Biochemist: The target is a four helix bundle protein from Nostocales, possibly one domain of it: MNYAPINERTFEFAVRITKLCSYLDKQPGTPRLLAAQLFRSGTSIGANIEESRSAESDKDFVSKQSIALKEARETKYWLKLLVKSEIVPSEKIADMVDECEQLMRIIAKSIVTTKGKMKNN

The starting minibinder is: MEEVKFLNISLKEFIELLKNGEIEIIEKVEHYGDDDDDDDDDDLVLIKFRLKGEVYEFISIAEDLTEEDYALLEEN

Backbone model:
Amino acid sequence: MNYAPINERTFEFAVRITKLCSYLDKQPGTPRLLAAQLFRSGTSIGANIEESRSAESDKDFVSKQSIALKEARETKYWLKLLVKSEIVPSEKIADMVDECEQLMRIIAKSIVTTKGKMKNN
Amino acid sequence: MEEVKFLNISLKEFIELLKNGEIEIIEKVEHYGDDDDDDDDDDLVLIKFRLKGEVYEFISIAEDLTEEDYALLEEN
Repeated sequence: MNYAPINERTFEFAVRITKLCSYLDKQPGTPRLLAAQLFRSGTSIGANIEESRSAESDKDFVSKQSIALKEARETKYWLKLLVKSEIVPSEKIADMVDECEQLMRIIAKSIVTTKGKMKNN
Repeated sequence: MEEVKFLNISLKEFIELLKNGEIEIIEKVEHYGDDDDDDDDDDLVLIKFRLKGEVYEFISIAEDLTEEDYALLEEN
């Protein structure tokens, strides 16, 4: 289990996404097109987590975290599509899918915790 | 004040533990994302359970759970 702070994990995940997309971008046609989609969603997770660190309210924090969660769901979709379409072997993606799912659950927990805090105010 | 540990495992791993009889479901709480605010939140399901004498939480997006998964949760 990776115990690093969520912002560090999402940044490292974005690095892995960037490297995968760079690899795919060298292949013309469909791989390059999917790389563009994956790159946007995969790097947006960390971007929104970073924005949530300067949130002006708990509501704003939840909003940014919720966007990050949606981007993580989309990222998982693109990763699975790459495997199912046989563009990338499952072995190369499995760890990224697992990390993406772990990040999703951490983000979901942050949302539930913060909403609970808002209710008790 | 009850302390509950967060267990970050995959949904597949969680369901396998449930099927194998290794966990006991204590509570299932749905957290809906649409109340009176403007956020477009996903619906979340928080599951409190016991594994090897310790109490844990597992969180999933509601849409990721199948009808079979829900049935398993209700059976314990």

Structural biologist: Every structure and outcome here is inferred by computation, not observed in an experiment.

Biochemist: What does p.Gly33Ala + p.Asp42Met do?

Structural biologist: This candidate ranks higher than the start and becomes the working design. The start has no reliable placement on the target. Now, in the binder's long acidic loop, Met42 rests against the target's Leu69 and Lys70, while Ala33 grazes its Lys115. Trading a charge for a greasy side chain plausibly provides a foothold, though the replacements are not separated.

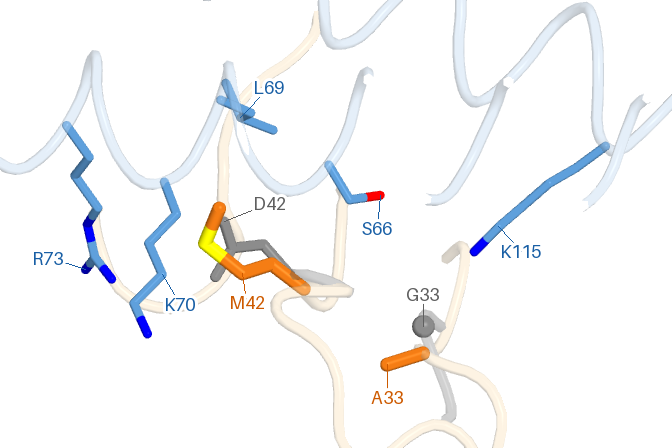
p.Asp42Met + p.Gly33Ala near the target's Leu69, Lys70 and Lys115, with old side chains gray, new ones orange and target residues blue. These views use one predicted model apiece and draw its polar contacts as dashes; only those that persist from model to model count as bonds in the text.

Biochemist: And p.Asp40Gly + p.Leu44Ala?

Structural biologist: It underperforms in silico. In the loop, Gly40 gives up aspartate's salt bridge to the target's Lys70 and its contact with Ile67. On the binder's second strand, Leu44 covers the target's Ala108, Ile111 and Val112, whereas alanine reaches only Ala108. The pose shifts, and either truncation could be responsible.

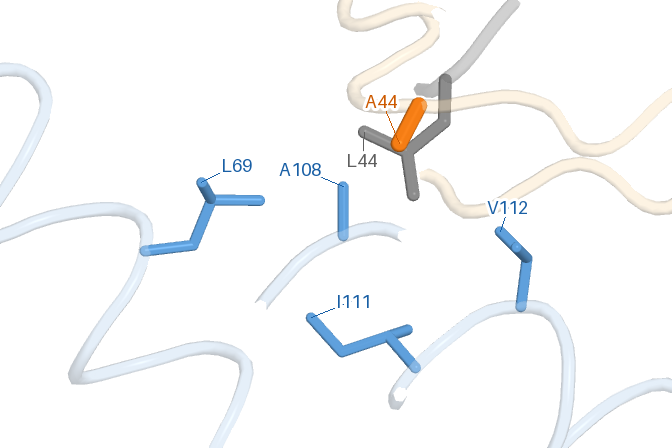
p.Leu44Ala beside the target's Ala108, Ile111 and Val112.

Biochemist: What about p.Leu44Trp?

Structural biologist: That is predicted to be harmful. Leucine's hydrophobic contacts give way to an uncertain placement of the whole binder. The rigid indole ring is probably too bulky for this patch.

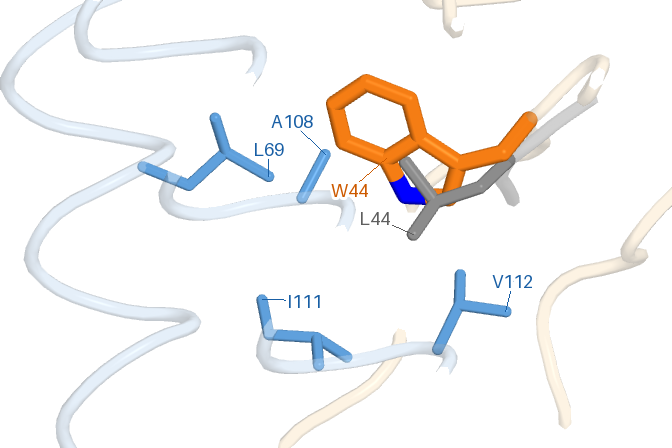
p.Leu44Trp with the target's Leu69, Ala108, Ile111 and Val112.

Biochemist: How does p.Ile59Asp fare?

Structural biologist: It ranks far lower. Ile59, on the binder's third strand, lies against the target's Ala108 and Lys109, and its backbone hydrogen-bonds to Arg105. With aspartate, no dependable pose emerges. Despite the positive neighbors, this spot seems to need nonpolar surface, and burying a carboxylate is costly.

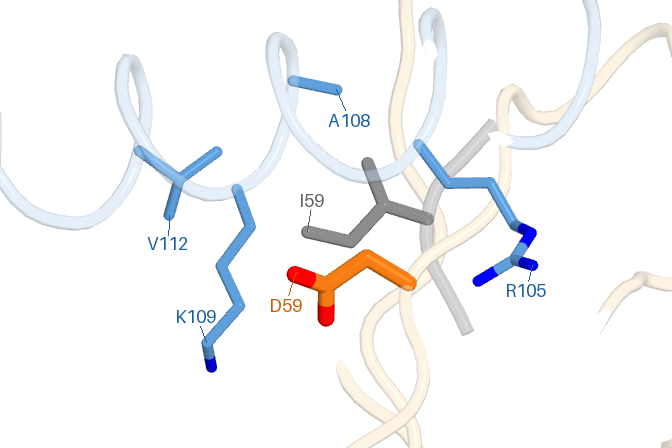
p.Ile59Asp among the target's Arg105, Ala108, Lys109 and Val112.

Biochemist: What happens with p.Asn8Lys + p.Glu57Thr?

Structural biologist: The pair ranks lower. The binder's loop residue Asn8 hydrogen-bonds to the backbone of the target's Gln102 and touches Arg105, while third-strand Glu57 forms a salt bridge with the target's Lys109. Afterward, the docking is unresolved. Both replacements make the binder more positive opposite a basic surface, a likely drawback.

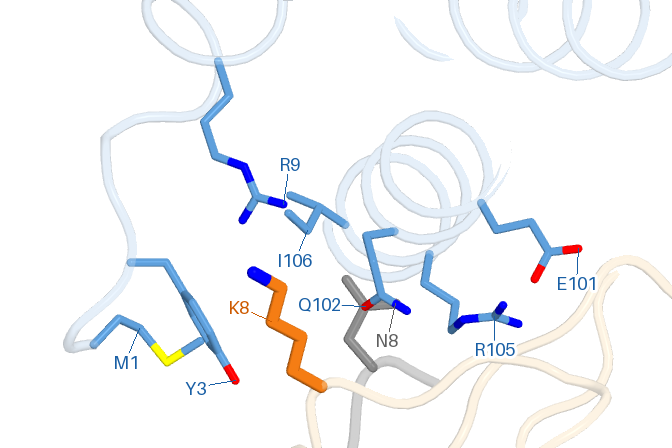
p.Asn8Lys near the target's Gln102 and Arg105.

Biochemist: And p.Tyr32Pro + p.Ile59Val?

Structural biologist: This outperforms the working design in silico and takes its place. Where loop residue Tyr32 only brushes the target's Lys115, Pro32 hydrogen-bonds to it through the backbone. Val59 keeps isoleucine's contacts and adds the target's Val112, which the binder's Leu46 now also reaches. Proline may steady the loop while valine seats the strand, but the credit cannot be divided.

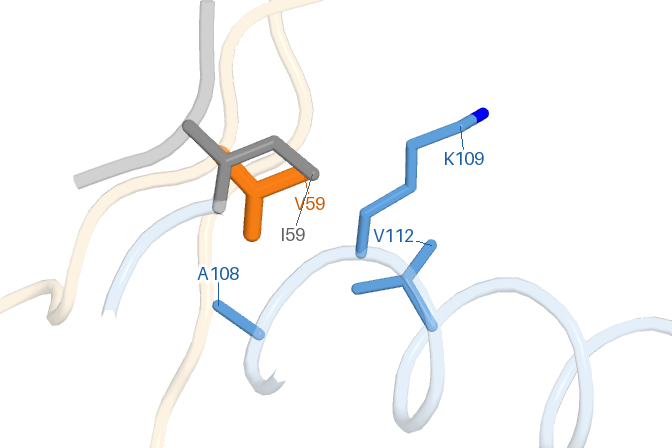
p.Ile59Val facing the target's Ala108, Lys109 and Val112.

Biochemist: What comes of p.Ile9Leu + p.Leu46Pro?

Structural biologist: They are predicted to be harmful. Loop position 9 skims the target's Arg105 either way, and Pro46 still meets its Val112. However, the binder's His31 leaves Val112, and its Asp36 loses a salt bridge to the target's Lys59. Proline lacks a backbone NH and may distort the second strand.

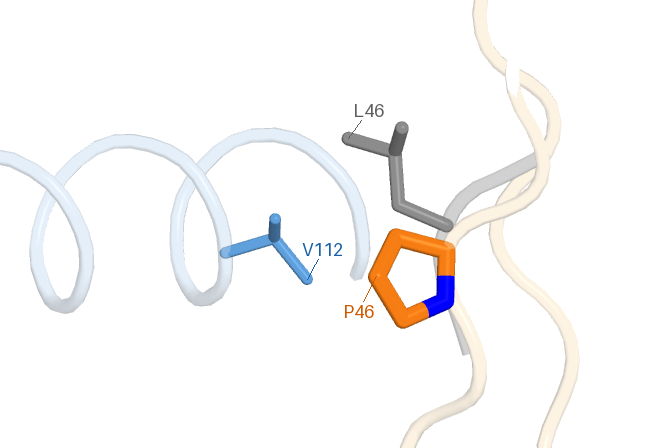
p.Leu46Pro next to the target's Val112.

Biochemist: How about p.Lys5Glu + p.Asp40Tyr?

Structural biologist: The candidate ranks lower. Loop position 5 makes no lasting target contact with either charge. Tyr40 spreads over the target's Ser66, Ile67 and Lys70, but the backbone hydrogen bonds from the binder's positions 39 and 40 to Lys70 disappear, as does Val59's to the target's Arg105. The extra surface may not repay those losses.

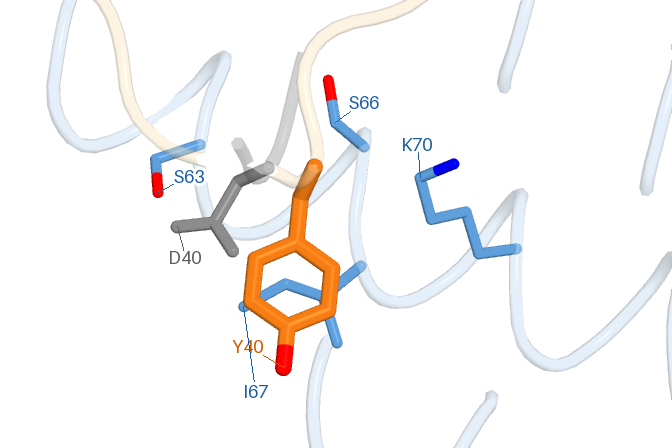
p.Asp40Tyr by the target's Ser66, Ile67 and Lys70.

Biochemist: And p.Leu11Met + p.Ile61Val?

Structural biologist: In silico, that underperforms. Met11, in the binder's first helix, stays peripheral, as leucine is. Val61, on the third strand, retains isoleucine's contacts with the target's Leu69 and Arg73, yet the binder's Leu46 and Val59 both leave the target's Val112. A shorter side chain at 61 might alter how the sheet sits.

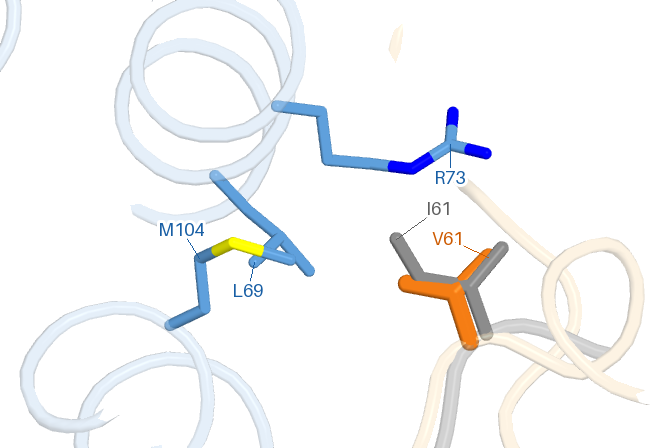
p.Ile61Val with the target's Leu69, Arg73 and Met104.

Biochemist: What is the effect of p.Asp40Asn + p.Asp69Glu?

Structural biologist: It is predicted to be harmless, ranking about level, so the working design stays. Asn40 hydrogen-bonds to the target's Ser66 instead of engaging Ile67 and Lys70, and the binder's Asp34 takes over from Asp36 in pairing with the target's Lys59. Position 69, in the binder's second helix, remains off the interface. The loop seems able to exchange polar partners.

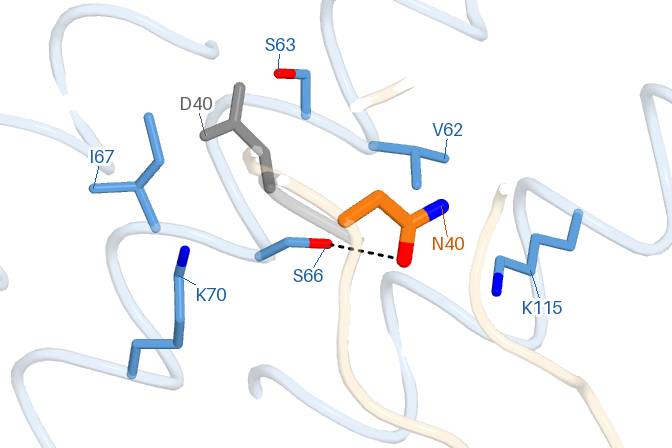
p.Asp40Asn near the target's Ser66, Ile67 and Lys70.

Biochemist: What about p.Asn8Gln + p.Leu46Ile?

Structural biologist: This one ranks lower. The longer Gln8 adds a hydrogen bond to the target's Gln102 and reaches its Met1, and Ile46 preserves leucine's contact with Val112. Meanwhile, the binder's Phe6 leaves the target's Lys109, and Val59 leaves Val112. Those nonpolar losses may outweigh the new bond.

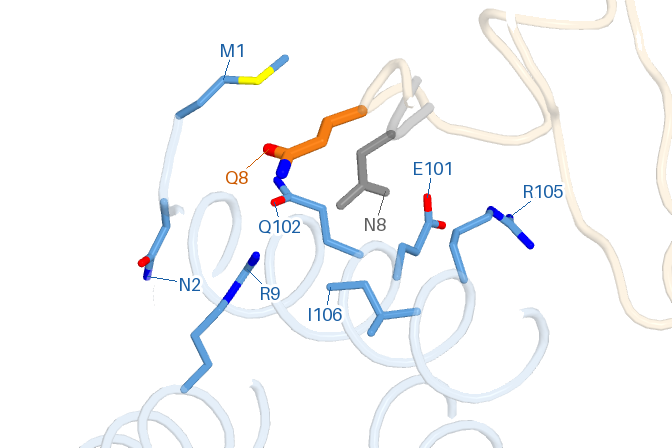
p.Asn8Gln beside the target's Met1, Gln102 and Arg105.

Biochemist: And p.Phe6Ile + p.Leu11His?

Structural biologist: The prediction is that they are harmful. Phe6, in a binder loop, lies across the target's Arg105, Ile106 and Lys109, whereas isoleucine finds no stable contact. His11, like leucine, only grazes the target's Glu101. Losing the ring is the likelier cause, since it suits the long aliphatic stems of arginine and lysine.

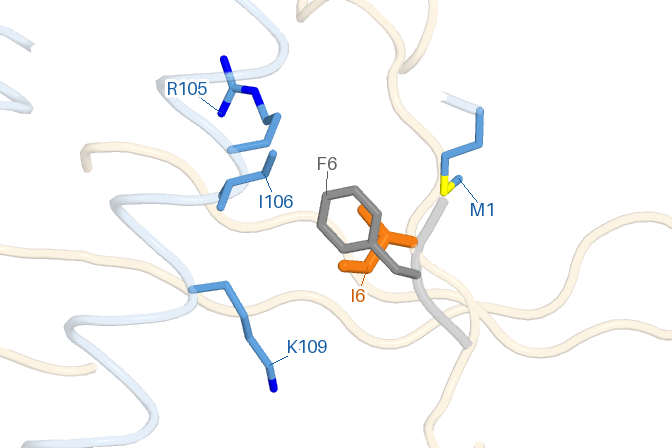
p.Phe6Ile opposite the target's Arg105, Ile106 and Lys109.

Biochemist: How does p.Phe58Asp + p.Ile61Tyr turn out?

Structural biologist: It underperforms badly in silico. These third-strand residues normally meet the target, Phe58 at Arg105 and Ile61 at Leu69 and Arg73, but the candidate has no trustworthy pose. Aspartate could destabilize the strand, tyrosine could crowd the interface, or both.

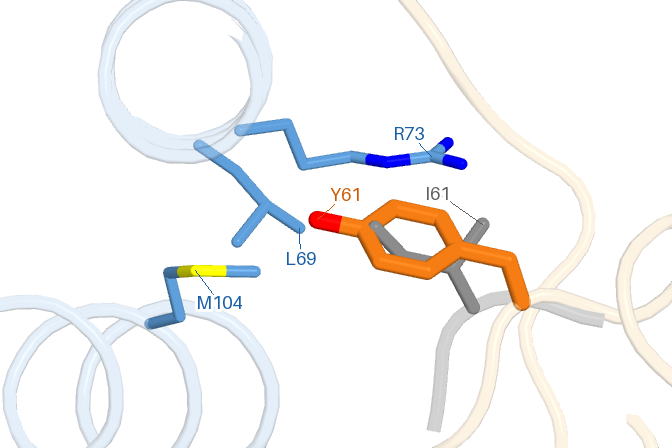
p.Ile61Tyr near the target's Leu69, Arg73 and Met104.

Biochemist: What does p.Leu46Ser + p.Ile61Leu do?

Structural biologist: It ranks far higher and becomes the working design. Leu61 keeps the target's Leu69 and trades Arg73 for Met104, while Ser46 largely withdraws from Val112. The target's Arg105 now hydrogen-bonds to the binder's Asn8 and Ile9 backbone instead of Val59. Leucine, branching farther out than isoleucine, may fit the hydrophobic patch better, and serine may give the sheet room to settle. Neither is tested alone.

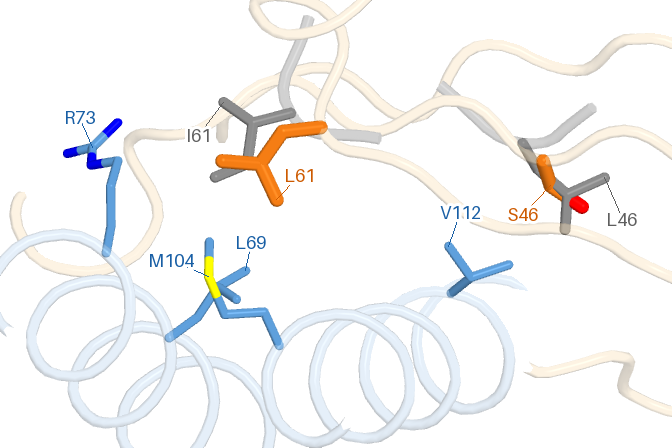
p.Ile61Leu + p.Leu46Ser with the target's Leu69, Arg73, Met104 and Val112.

Biochemist: And p.Ile9Val + p.Val59Ile?

Structural biologist: These are predicted to be harmful. Val9 keeps the backbone bond to the target's Arg105, while Ile59 retains Ala108 and Lys109, adds Val112 and bonds to Arg105 too. The contacts do not explain this result.

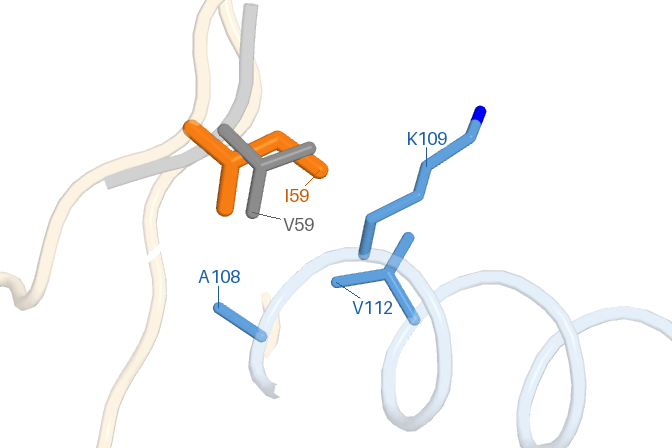
p.Val59Ile against the target's Ala108, Lys109 and Val112.

Biochemist: How about p.Asp39Arg + p.Leu44Val?

Structural biologist: The combination ranks lower. The binder's Asp39 touches the target's Ser63 and Ile67 and bonds through its backbone to Lys70, whereas arginine scarcely reaches Lys70. Val44 falls short of the target's Ile111. Charge repulsion and reduced hydrophobic coverage are both plausible causes.

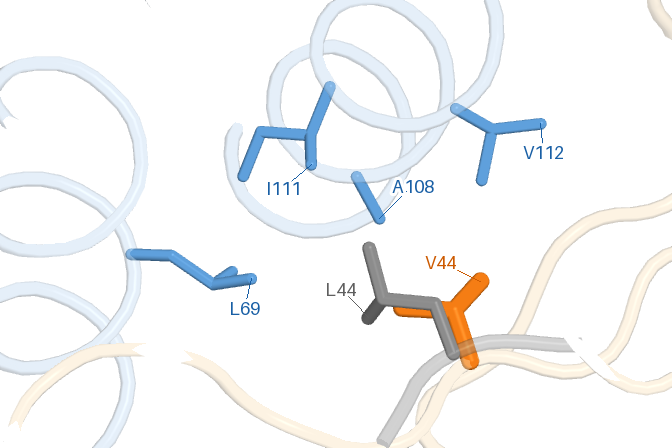
p.Leu44Val by the target's Ala108, Ile111 and Val112.

Biochemist: What happens with p.Asp39Gln + p.Leu61Met?

Structural biologist: It underperforms by a wide margin in silico. Gln39 abandons aspartate's partners for the target's Lys59, and Met61 touches the target's Leu69 and Arg73 but misses Met104. The bonds from the binder's Asn8 and Ile9 to the target's Arg105 also vanish, so the damage may be spread across the interface.

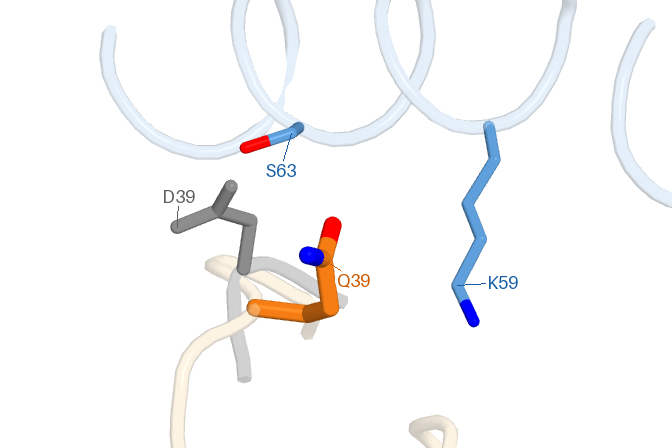
p.Asp39Gln near the target's Lys59 and Ser63, with the old binder laid onto the new pose.

Biochemist: And p.Asp40Glu + p.Leu61Val?

Structural biologist: That ranks lower. Glu40 swaps aspartate's salt bridge with the target's Lys115 for one with Lys70. Val61, like methionine, meets the target's Arg73 rather than Met104, and Asn8 and Ile9 again lose their bonds to Arg105. The repetition suggests that leucine supports this arrangement.

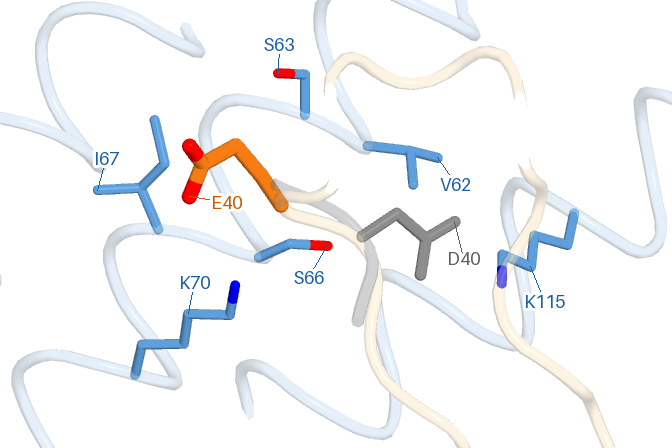
p.Asp40Glu with the target's Val62, Ile67, Lys70 and Lys115.

Biochemist: What about p.Leu11Pro?

Structural biologist: It is predicted to be helpful and is carried forward. Either residue only brushes the target's Arg105. Elsewhere, the binder's Asp39 gains a salt bridge to the target's Lys70, and Phe58 leaves Arg105. Proline may stiffen the first helix's beginning, near Asn8 and Ile9, but its own contacts do not account for the gain.

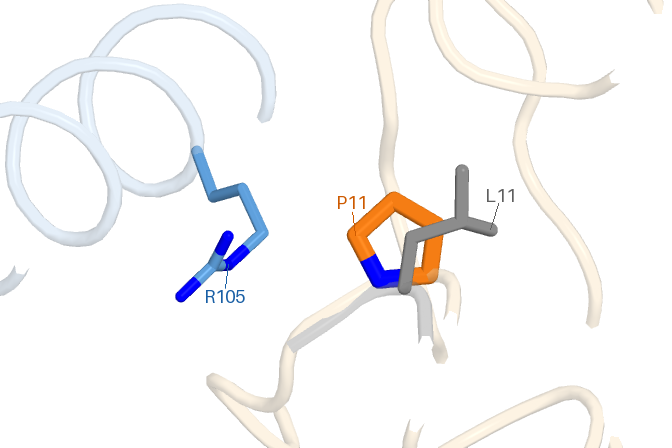
p.Leu11Pro near the target's Arg105.

Biochemist: Which design is best overall?

Structural biologist: The one carrying p.Leu11Pro + p.Tyr32Pro + p.Gly33Ala + p.Asp42Met + p.Leu46Ser + p.Ile59Val + p.Ile61Leu. It ranks far higher than the start and has a confidently predicted interface.

Its sequence is: MEEVKFLNISPKEFIELLKNGEIEIIEKVEHPADDDDDDDDMDLVSIKFRLKGEVYEFVSLAEDLTEEDYALLEEN

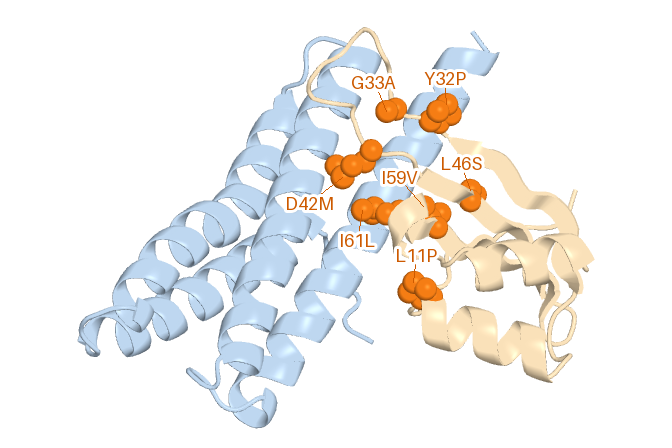
The final complex, with the target pale blue, the binder pale orange and side chains that differ from the start as orange spheres.

Biochemist: So what does this target want from a binder?

Structural biologist: The predictions favor medium-sized hydrophobic side chains against its helices: the binder's Met42 and Leu61 on the target's Leu69, with Leu61 also reaching Met104, Leu44 over Ala108, Ile111 and Val112, and Val59 on Ala108 and Lys109. They also favor an aromatic ring at binder position 6, with Asn8 and the Ile9 backbone hydrogen-bonding to the target's Arg105.

Around that core, acidic binder residues complement the target's positive charges: Asp34 with Lys59, Asp39 and Asp41 with Lys70, Asp40 with Lys115, Glu57 with Lys109, and Glu63 with Arg73. Proline suits binder position 11, and the best design also has Pro32 and a small Ser46.

The clearest things to avoid are tryptophan at binder position 44 and aspartate at 59. With less certainty, because those replacements come in pairs, the predictions also disfavor shrinking Leu44, replacing Leu61 or Phe6, and putting positive charges at 8 or 39.